Shaping a Minibinder for a Death-on-Curing Family Toxin

A surface that mixes hydrocarbon with charge poses two chemical problems at once. A binder must cover the nonpolar side chains closely enough to exclude water, while leaving the polar groups either solvated or paired. The target here, a death-on-curing family toxin from a type II toxin-antitoxin system of Corynebacterium, offered such a surface, with leucines and phenylalanines lying among basic and other polar residues on its helices and an adjoining loop.

The target sequence was: MPSENKGPTDEEKVADFLVRTACSLNKQCKNRVEGNNHVHAYSGYAVDMPSLESAIFAPFQVIMGQERRPGIYDRAAALLVHVAKAHAFHDGNKRTALHLAIFYLRLNGITVRPTPNAEAGADLVISVTSSEEDLDALVDYVSTTLIKWTTLNRG

The starting minibinder, 67 residues long, was: SFDIDDEEDNKDLSALASPETLKKMKEKINSGEDAFDVILGFIALDDDVDLSPEQLEILRKILAKFL

Predicted structure:
Amino acid sequence: MPSENKGPTDEEKVADFLVRTACSLNKQCKNRVEGNNHVHAYSGYAVDMPSLESAIFAPFQVIMGQERRPGIYDRAAALLVHVAKAHAFHDGNKRTALHLAIFYLRLNGITVRPTPNAEAGADLVISVTSSEEDLDALVDYVSTTLIKWTTLNRG
Amino acid sequence: SFDIDDEEDNKDLSALASPETLKKMKEKINSGEDAFDVILGFIALDDDVDLSPEQLEILRKILAKFL
């Protein structure tokens, strides 16, 4: 059995970073709702870290040497779907899931905004959380929607 | 790790933010706010900020310091 480097893989590093990002996004979504630009210390509610980690690591799993979701839009969509359904936060799960997915695209050079307006983003995540479709079908639907938003936002 | 008083970190951040924004960020960090939250809030999560490929690479470099 070969001895391997003990450090996390590049995919694990990205996923760990995204877990920290999701927690930060959740805190900041609450501050924006209050109409206040202050960043508040938020210590009243625990995050279900195992559920959050499971949700964010799933899109980056490698099976038989292959990434399960190698496309950037598919990964962003999987982040949205898994985080929205994980219920890791006391509040703001849908908004956090949406912002995390858009942030992931942005880090990969893809700027997207919900079309025709910000309400379209909420509608997408509500449709995901209310759906009983299997997760792969939801990921495909969200991925297609994110691609459409990128095309429609050009100009 | 990221340090707002480090010359390289400060120079990198100034490539991403106006002097006015940078001043606000420094005030929040010096007041005890988490640097990661501050940077994400002003630069990474502002939907109106379009980053050039060069700026995106600098942002990735800064964010990597929080890994």

Nothing was measured experimentally, and all structures and binding effects were computational predictions. Each round mutated the best design so far, called the template, and compared the variant with it. Mutations were carried forward only when the variant came out ahead.

In round 1, introducing D to T at position 37 of the binder greatly lowered its predicted affinity. The aspartate, in helix 3, had formed a hydrogen bond to target S24, a salt bridge with K27 and a backbone hydrogen bond with Q28. The variant could not be placed reliably on the target. Threonine is uncharged and branches close to the backbone, so it probably could not sustain this polar network.

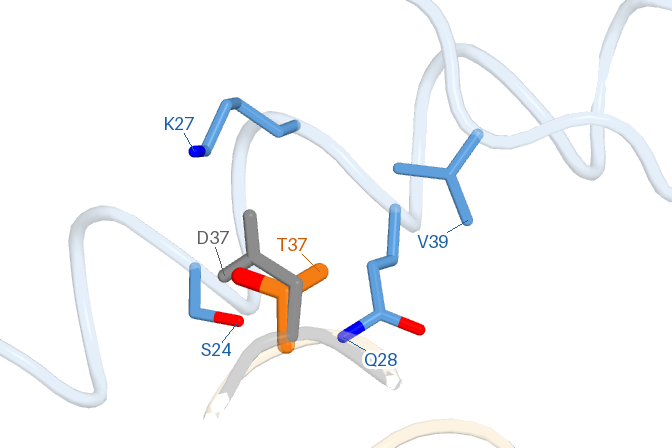
D to T at position 37, laid onto the template's pose, with the old side chain gray, the new one orange and target S24, K27 and Q28 blue. These views use one predicted model apiece and draw its polar contacts as dashes; a bond that most other predictions lack is treated as absent in the text.

Round 2 tried D to S at position 50, and predicted affinity stayed about level with the template. This loop aspartate had only grazed target R106, T111 and R113, and serine similarly brushed T111 and V112. Binder L45 gained packing against target H99, to no evident benefit. The charge at position 50 apparently contributed little in this setting.

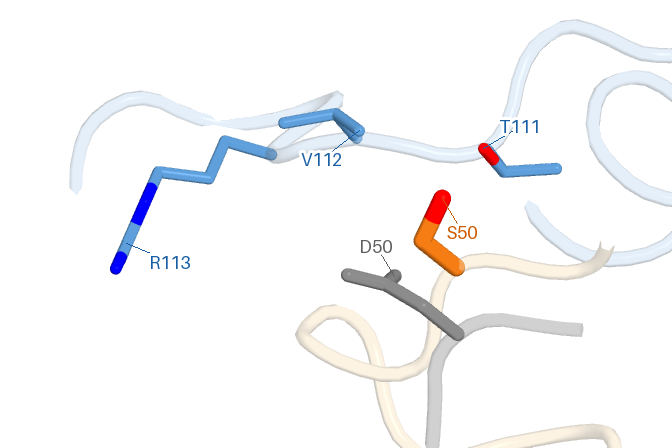
D to S at position 50, beside target T111, V112 and R113.

Against the template, L to N at position 45 likely lost on predicted binding in round 3. The helix 3 leucine had rested against target L25 and F103, whereas asparagine found no lasting partner, and binder A44 also lost its packing on target F103. New hydrogen bonds, from binder I43 to target R106 and binder D50 to target T111, did not compensate. A polar amide was presumably a poor cover for this nonpolar patch.

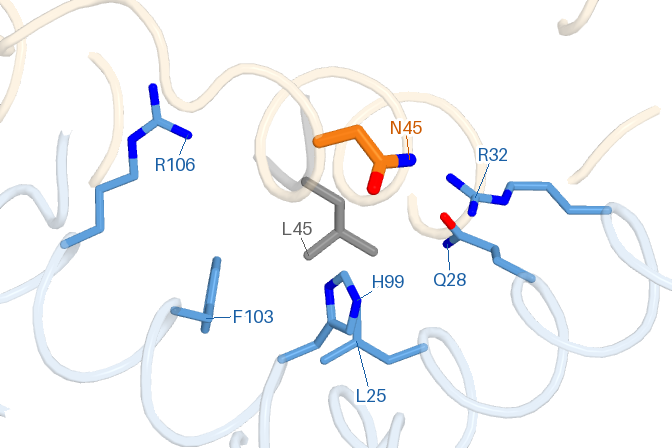
L to N at position 45, with target residues including L25, H99 and F103.

Round 4 combined E to Y at position 33, F to T at position 36 and F to Q at position 66, which seemed to leave predicted affinity far lower. Binder E33, in a loop, had made no stable contact. Binder F36 in helix 3, however, had covered target F17, R20, T21 and S24, while binder F66 in helix 4 met target R20 through packing and a backbone hydrogen bond. No dependable binding arrangement emerged. Removing both rings was a plausible cause, although no mutation was tested alone.

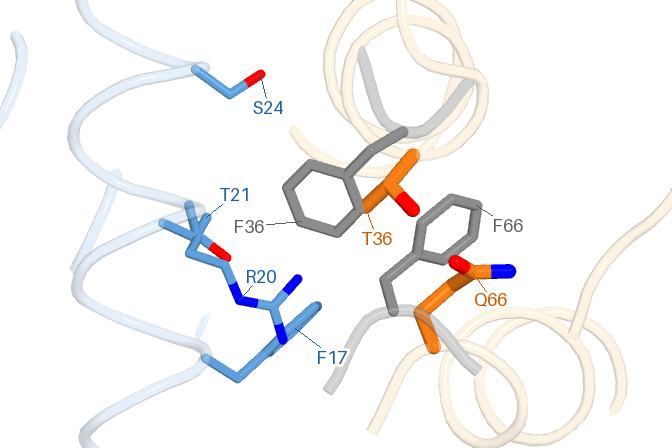
F to T at position 36 and F to Q at position 66, near target F17, R20, T21 and S24.

In round 5, introducing L to Q at position 56 sharply lowered computed affinity. The leucine in helix 4 had lain against target L107, and with glutamine the binder's placement became uncertain. Paired leucines shield each other from water, whereas an amide buried in the same place would probably give up its hydration for little return.

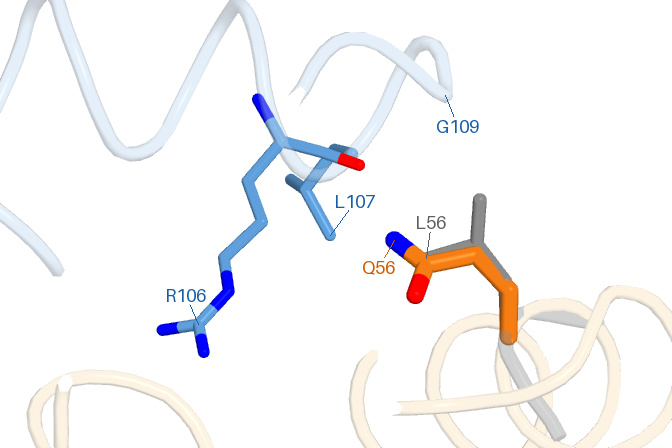
L to Q at position 56, laid onto the template's pose beside target R106, L107 and G109.

Round 6 tried E to A at position 33, L to M at position 45 and F to Y at position 66, and predicted affinity fell far below the template's. Binder L45 had contacted target L25 and F103, and binder F66 target R20, while position 33 had no regular partner. Methionine adds flexibility and tyrosine a hydroxyl group, both modest changes. Without a trustworthy model of the complex, the loss could not be traced to a particular contact or mutation.

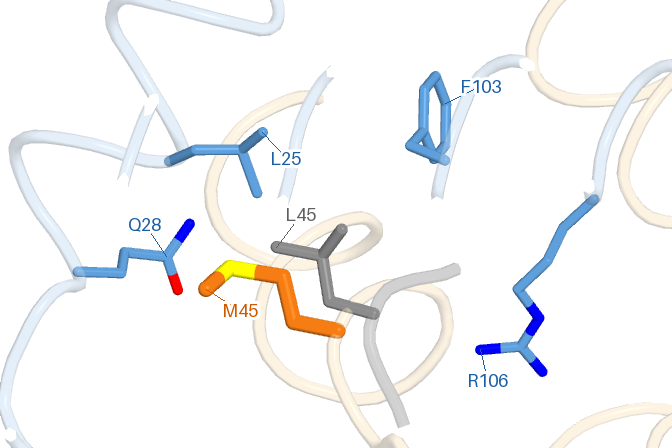
L to M at position 45, near target L25, Q28, F103 and R106.

Against the template, round 7's F to W at position 36, A to L at position 44 and F to I at position 66 likely lost heavily on predicted binding. The original phenylalanines had both met target R20, and the binder's small A44, in helix 3, had fitted against target F103 with a backbone hydrogen bond to R106. The variant had no well-defined position on the target. Larger residues at 36 and 44 may have crowded the interface, but their effects could not be separated from the change at 66.

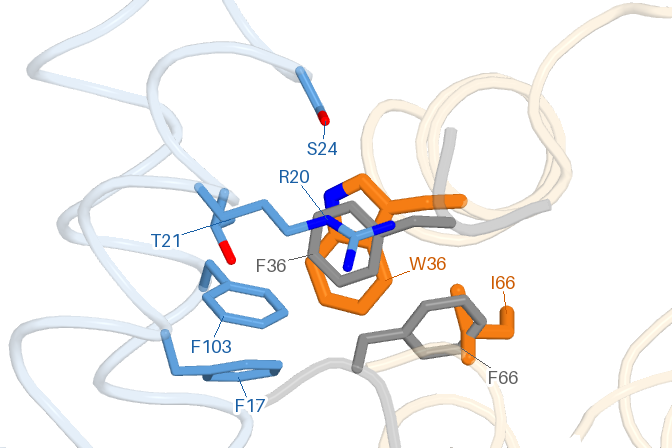
F to W at position 36 and F to I at position 66, with target F17, R20, T21, S24 and F103.

In round 8, L to K at position 40, A to G at position 44 and R to Y at position 60 appeared to leave expected affinity much lower. Binder L40 in helix 3 had packed against target T21 and F103, sharing the latter with binder A44. Binder R60 in helix 4 had hydrogen bonded to the backbone of target L107. No convincing complex was obtained. A charge on a nonpolar patch, a helix loosened by glycine and the loss of arginine could each have contributed.

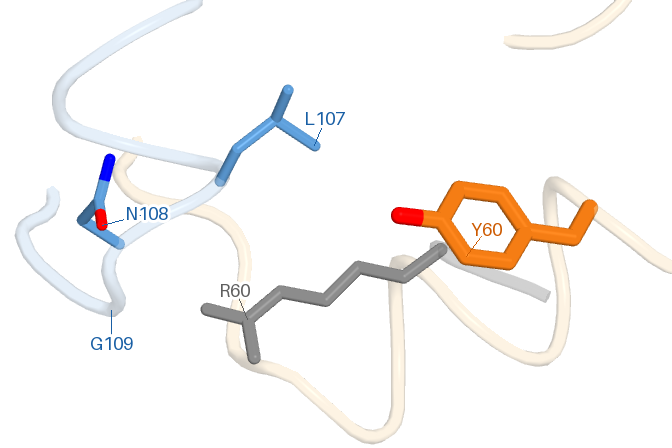
R to Y at position 60, laid onto the template's pose near target L107, N108 and G109.

Introducing R to I at position 60 in round 9 lowered predicted affinity. Arginine's hydrogen bond to the backbone of target L107 gave way to a glancing contact with that residue. The shorter, nonpolar isoleucine may have been less suited to the exposed backbone near the end of a target helix.

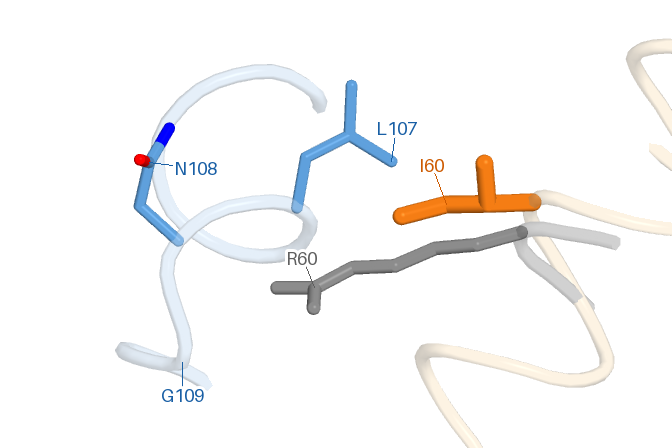
R to I at position 60, beside target L107, N108 and G109.

Round 10 tried L to F at position 63, and predicted affinity improved greatly over the template. Leucine in helix 4 had reached target F17, but phenylalanine packed against both F17 and F103. The broader ring probably joined these aromatic side chains into one buried cluster. Elsewhere, binder L45 gained packing with target R32 and H99, and binder D47 a hydrogen bond to H99. Binder D46 lost its backbone hydrogen bond with target R106, and binder F66 its packing on target R20. This variant became the template.

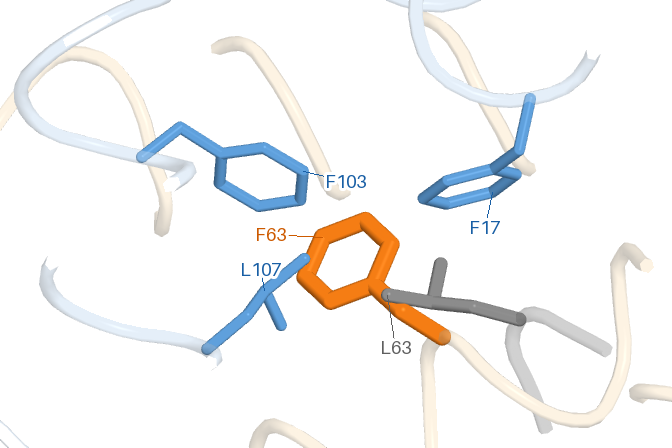
L to F at position 63, with target F17, F103 and L107.

Against the new template, D to S at position 50 likely lost by a wide margin on predicted binding in round 11. The aspartate now had a hydrogen bond to the backbone of target R113, and serine only skimmed T111, V112 and R113. A new salt bridge from binder D48 to target R113 did not rescue the variant. A mutation tolerated in round 2 had become costly, perhaps because the loop had come to rely on this attachment.

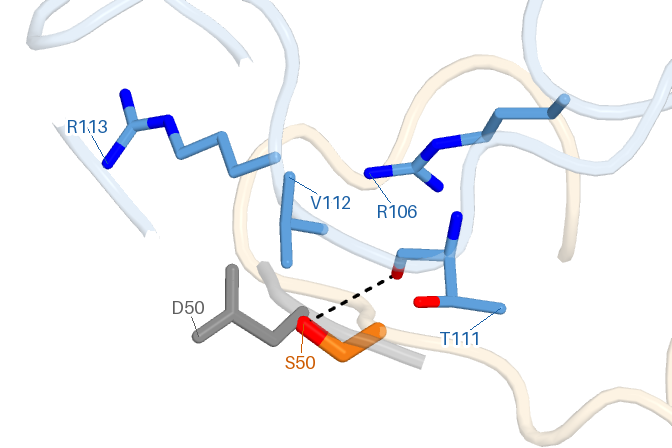
D to S at position 50, near target R106, T111, V112 and R113.

In round 12, D to N at position 48 seemed to leave computed affinity lower. The loop aspartate had made only faint contact with target R113, as asparagine did with R113 and A118, while binder D37 gained a backbone hydrogen bond with target Q28. These contacts did not explain the decline, though removing a negative charge near arginine may have weakened a longer-range attraction.

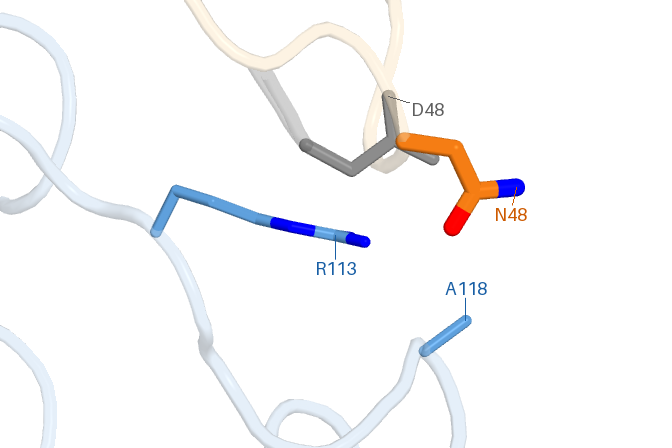
D to N at position 48, beside target R113 and A118.

Introducing R to K at position 60 in round 13 greatly lowered predicted affinity. Lysine kept the positive charge and the hydrogen bond to the backbone of target L107, but lacked arginine's packing on that residue. Farther away, binder L45 lost packing with target Q28, and binder D47 lost its hold on target H99 and I102, although binder D37 gained a backbone hydrogen bond with Q28. The penalty may have reflected this wider loosening.

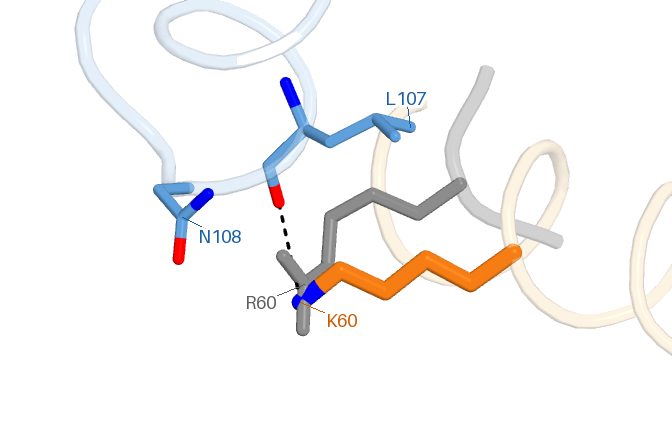
R to K at position 60, beside target L107 and N108.

Round 14 combined L to V at position 40, L to F at position 45 and D to N at position 48, and predicted affinity improved over the template. Valine kept leucine's packing on target T21, L25 and F103 but gave up S24. Phenylalanine retained target Q28, R32 and H99 and added L25 and C29, while binder N48 stayed at the fringe of target R113. Binder I43 gained packing on target F103 and a backbone hydrogen bond with R106, as binder V49 lost its own. Binder D37 gained its backbone bond with target Q28, and binder D47 released target H99 and I102.

Wider coverage by the ring was a reasonable explanation, possibly with valine making room, but neither mutation was isolated. All three entered the template, including the asparagine that had been unfavorable alone.

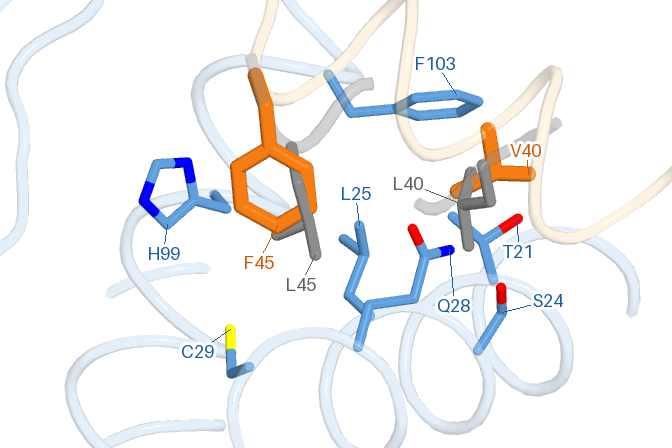
L to F at position 45 and L to V at position 40, with target residues including T21, L25, Q28, C29, H99 and F103.

Against this template, R to K at position 60 likely tied on predicted binding in round 15. Lysine lost the hydrogen bond to the backbone of target L107 and made only slight contact there. Since round 13 had kept that bond and fared badly, the bond alone could not explain this position's behavior. Arginine was retained.

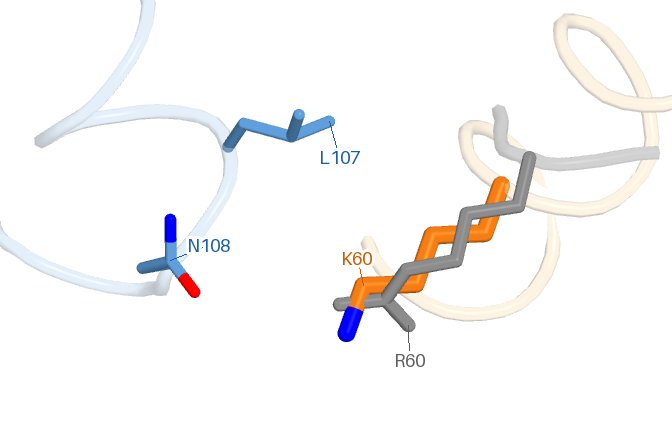
R to K at position 60, with target L107 and N108.

In round 16, D to P at position 47 seemed to leave modelled affinity about where it was. The loop aspartate had packed against target P114, whereas proline lightly touched R106, V112, R113 and P114. With its hydrogen bond to target H99 already gone, the carboxylate was apparently dispensable. The template was unchanged.

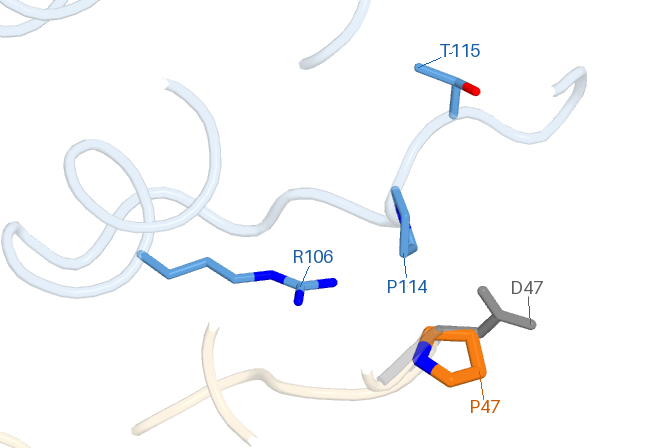
D to P at position 47, near target R106, P114 and T115.

Introducing L to V at position 56 in round 17 roughly preserved predicted affinity. Packing against target L107 dwindled to light contact with R106, L107 and G109, while binder R60 gained a hydrogen bond to target N108. Set beside the glutamine result on an earlier template, this suggested that nonpolar character mattered more than length, though the new bond may have compensated. Leucine stayed.

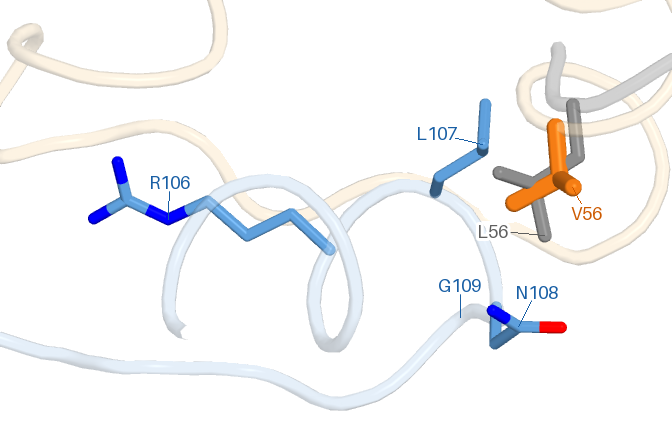
L to V at position 56, beside target R106, L107, N108 and G109.

Round 18 tried M to L at position 25, D to S at position 50 and R to K at position 60, and predicted affinity remained near the template's. Binder position 25, in helix 2, had no persistent target contact in either form. Serine kept the hydrogen bond to target T111 but lost the packing there and the salt bridge with R113, and lysine again merely brushed target L107. The contacts did not show why these losses were tolerated, and the mutations were not kept.

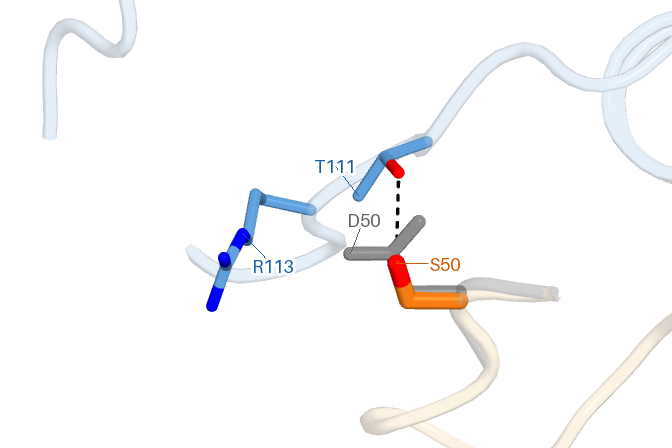
D to S at position 50, with target T111 and R113.

The best design was therefore the variant from round 14, carrying V40, F45, N48 and F63. It was predicted to bind far better than the starting design, with a confidently modelled interface.

Its sequence was: SFDIDDEEDNKDLSALASPETLKKMKEKINSGEDAFDVIVGFIAFDDNVDLSPEQLEILRKIFAKFL

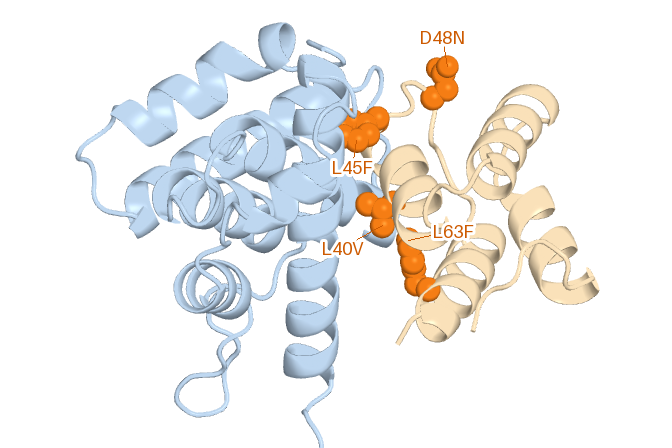
The final complex, with the target pale blue, the binder pale orange and side chains that differ from the start as orange spheres.

Overall, the predictions favored a nonpolar core on binder helices 3 and 4. The clearest preference was for phenylalanine at 63, which finally lay against target F17, F103 and L107. Phenylalanine at 45 with valine at 40 was favored over the region around target L25, though only as part of a combination. Binder F36, I43, a small A44, L59 and an aliphatic residue at 56 completed the packing.

Around that core, the predictions favored aspartate at binder position 37, facing target S24 and K27. Aspartate at binder position 50 and arginine at 60 were the safer choices, although their value depended on the template. The changes to avoid were polar amides at 45 or 56, threonine at 37, isoleucine at 60 and, on the weaker evidence of combined mutations, replacement of binder F36, A44 or F66.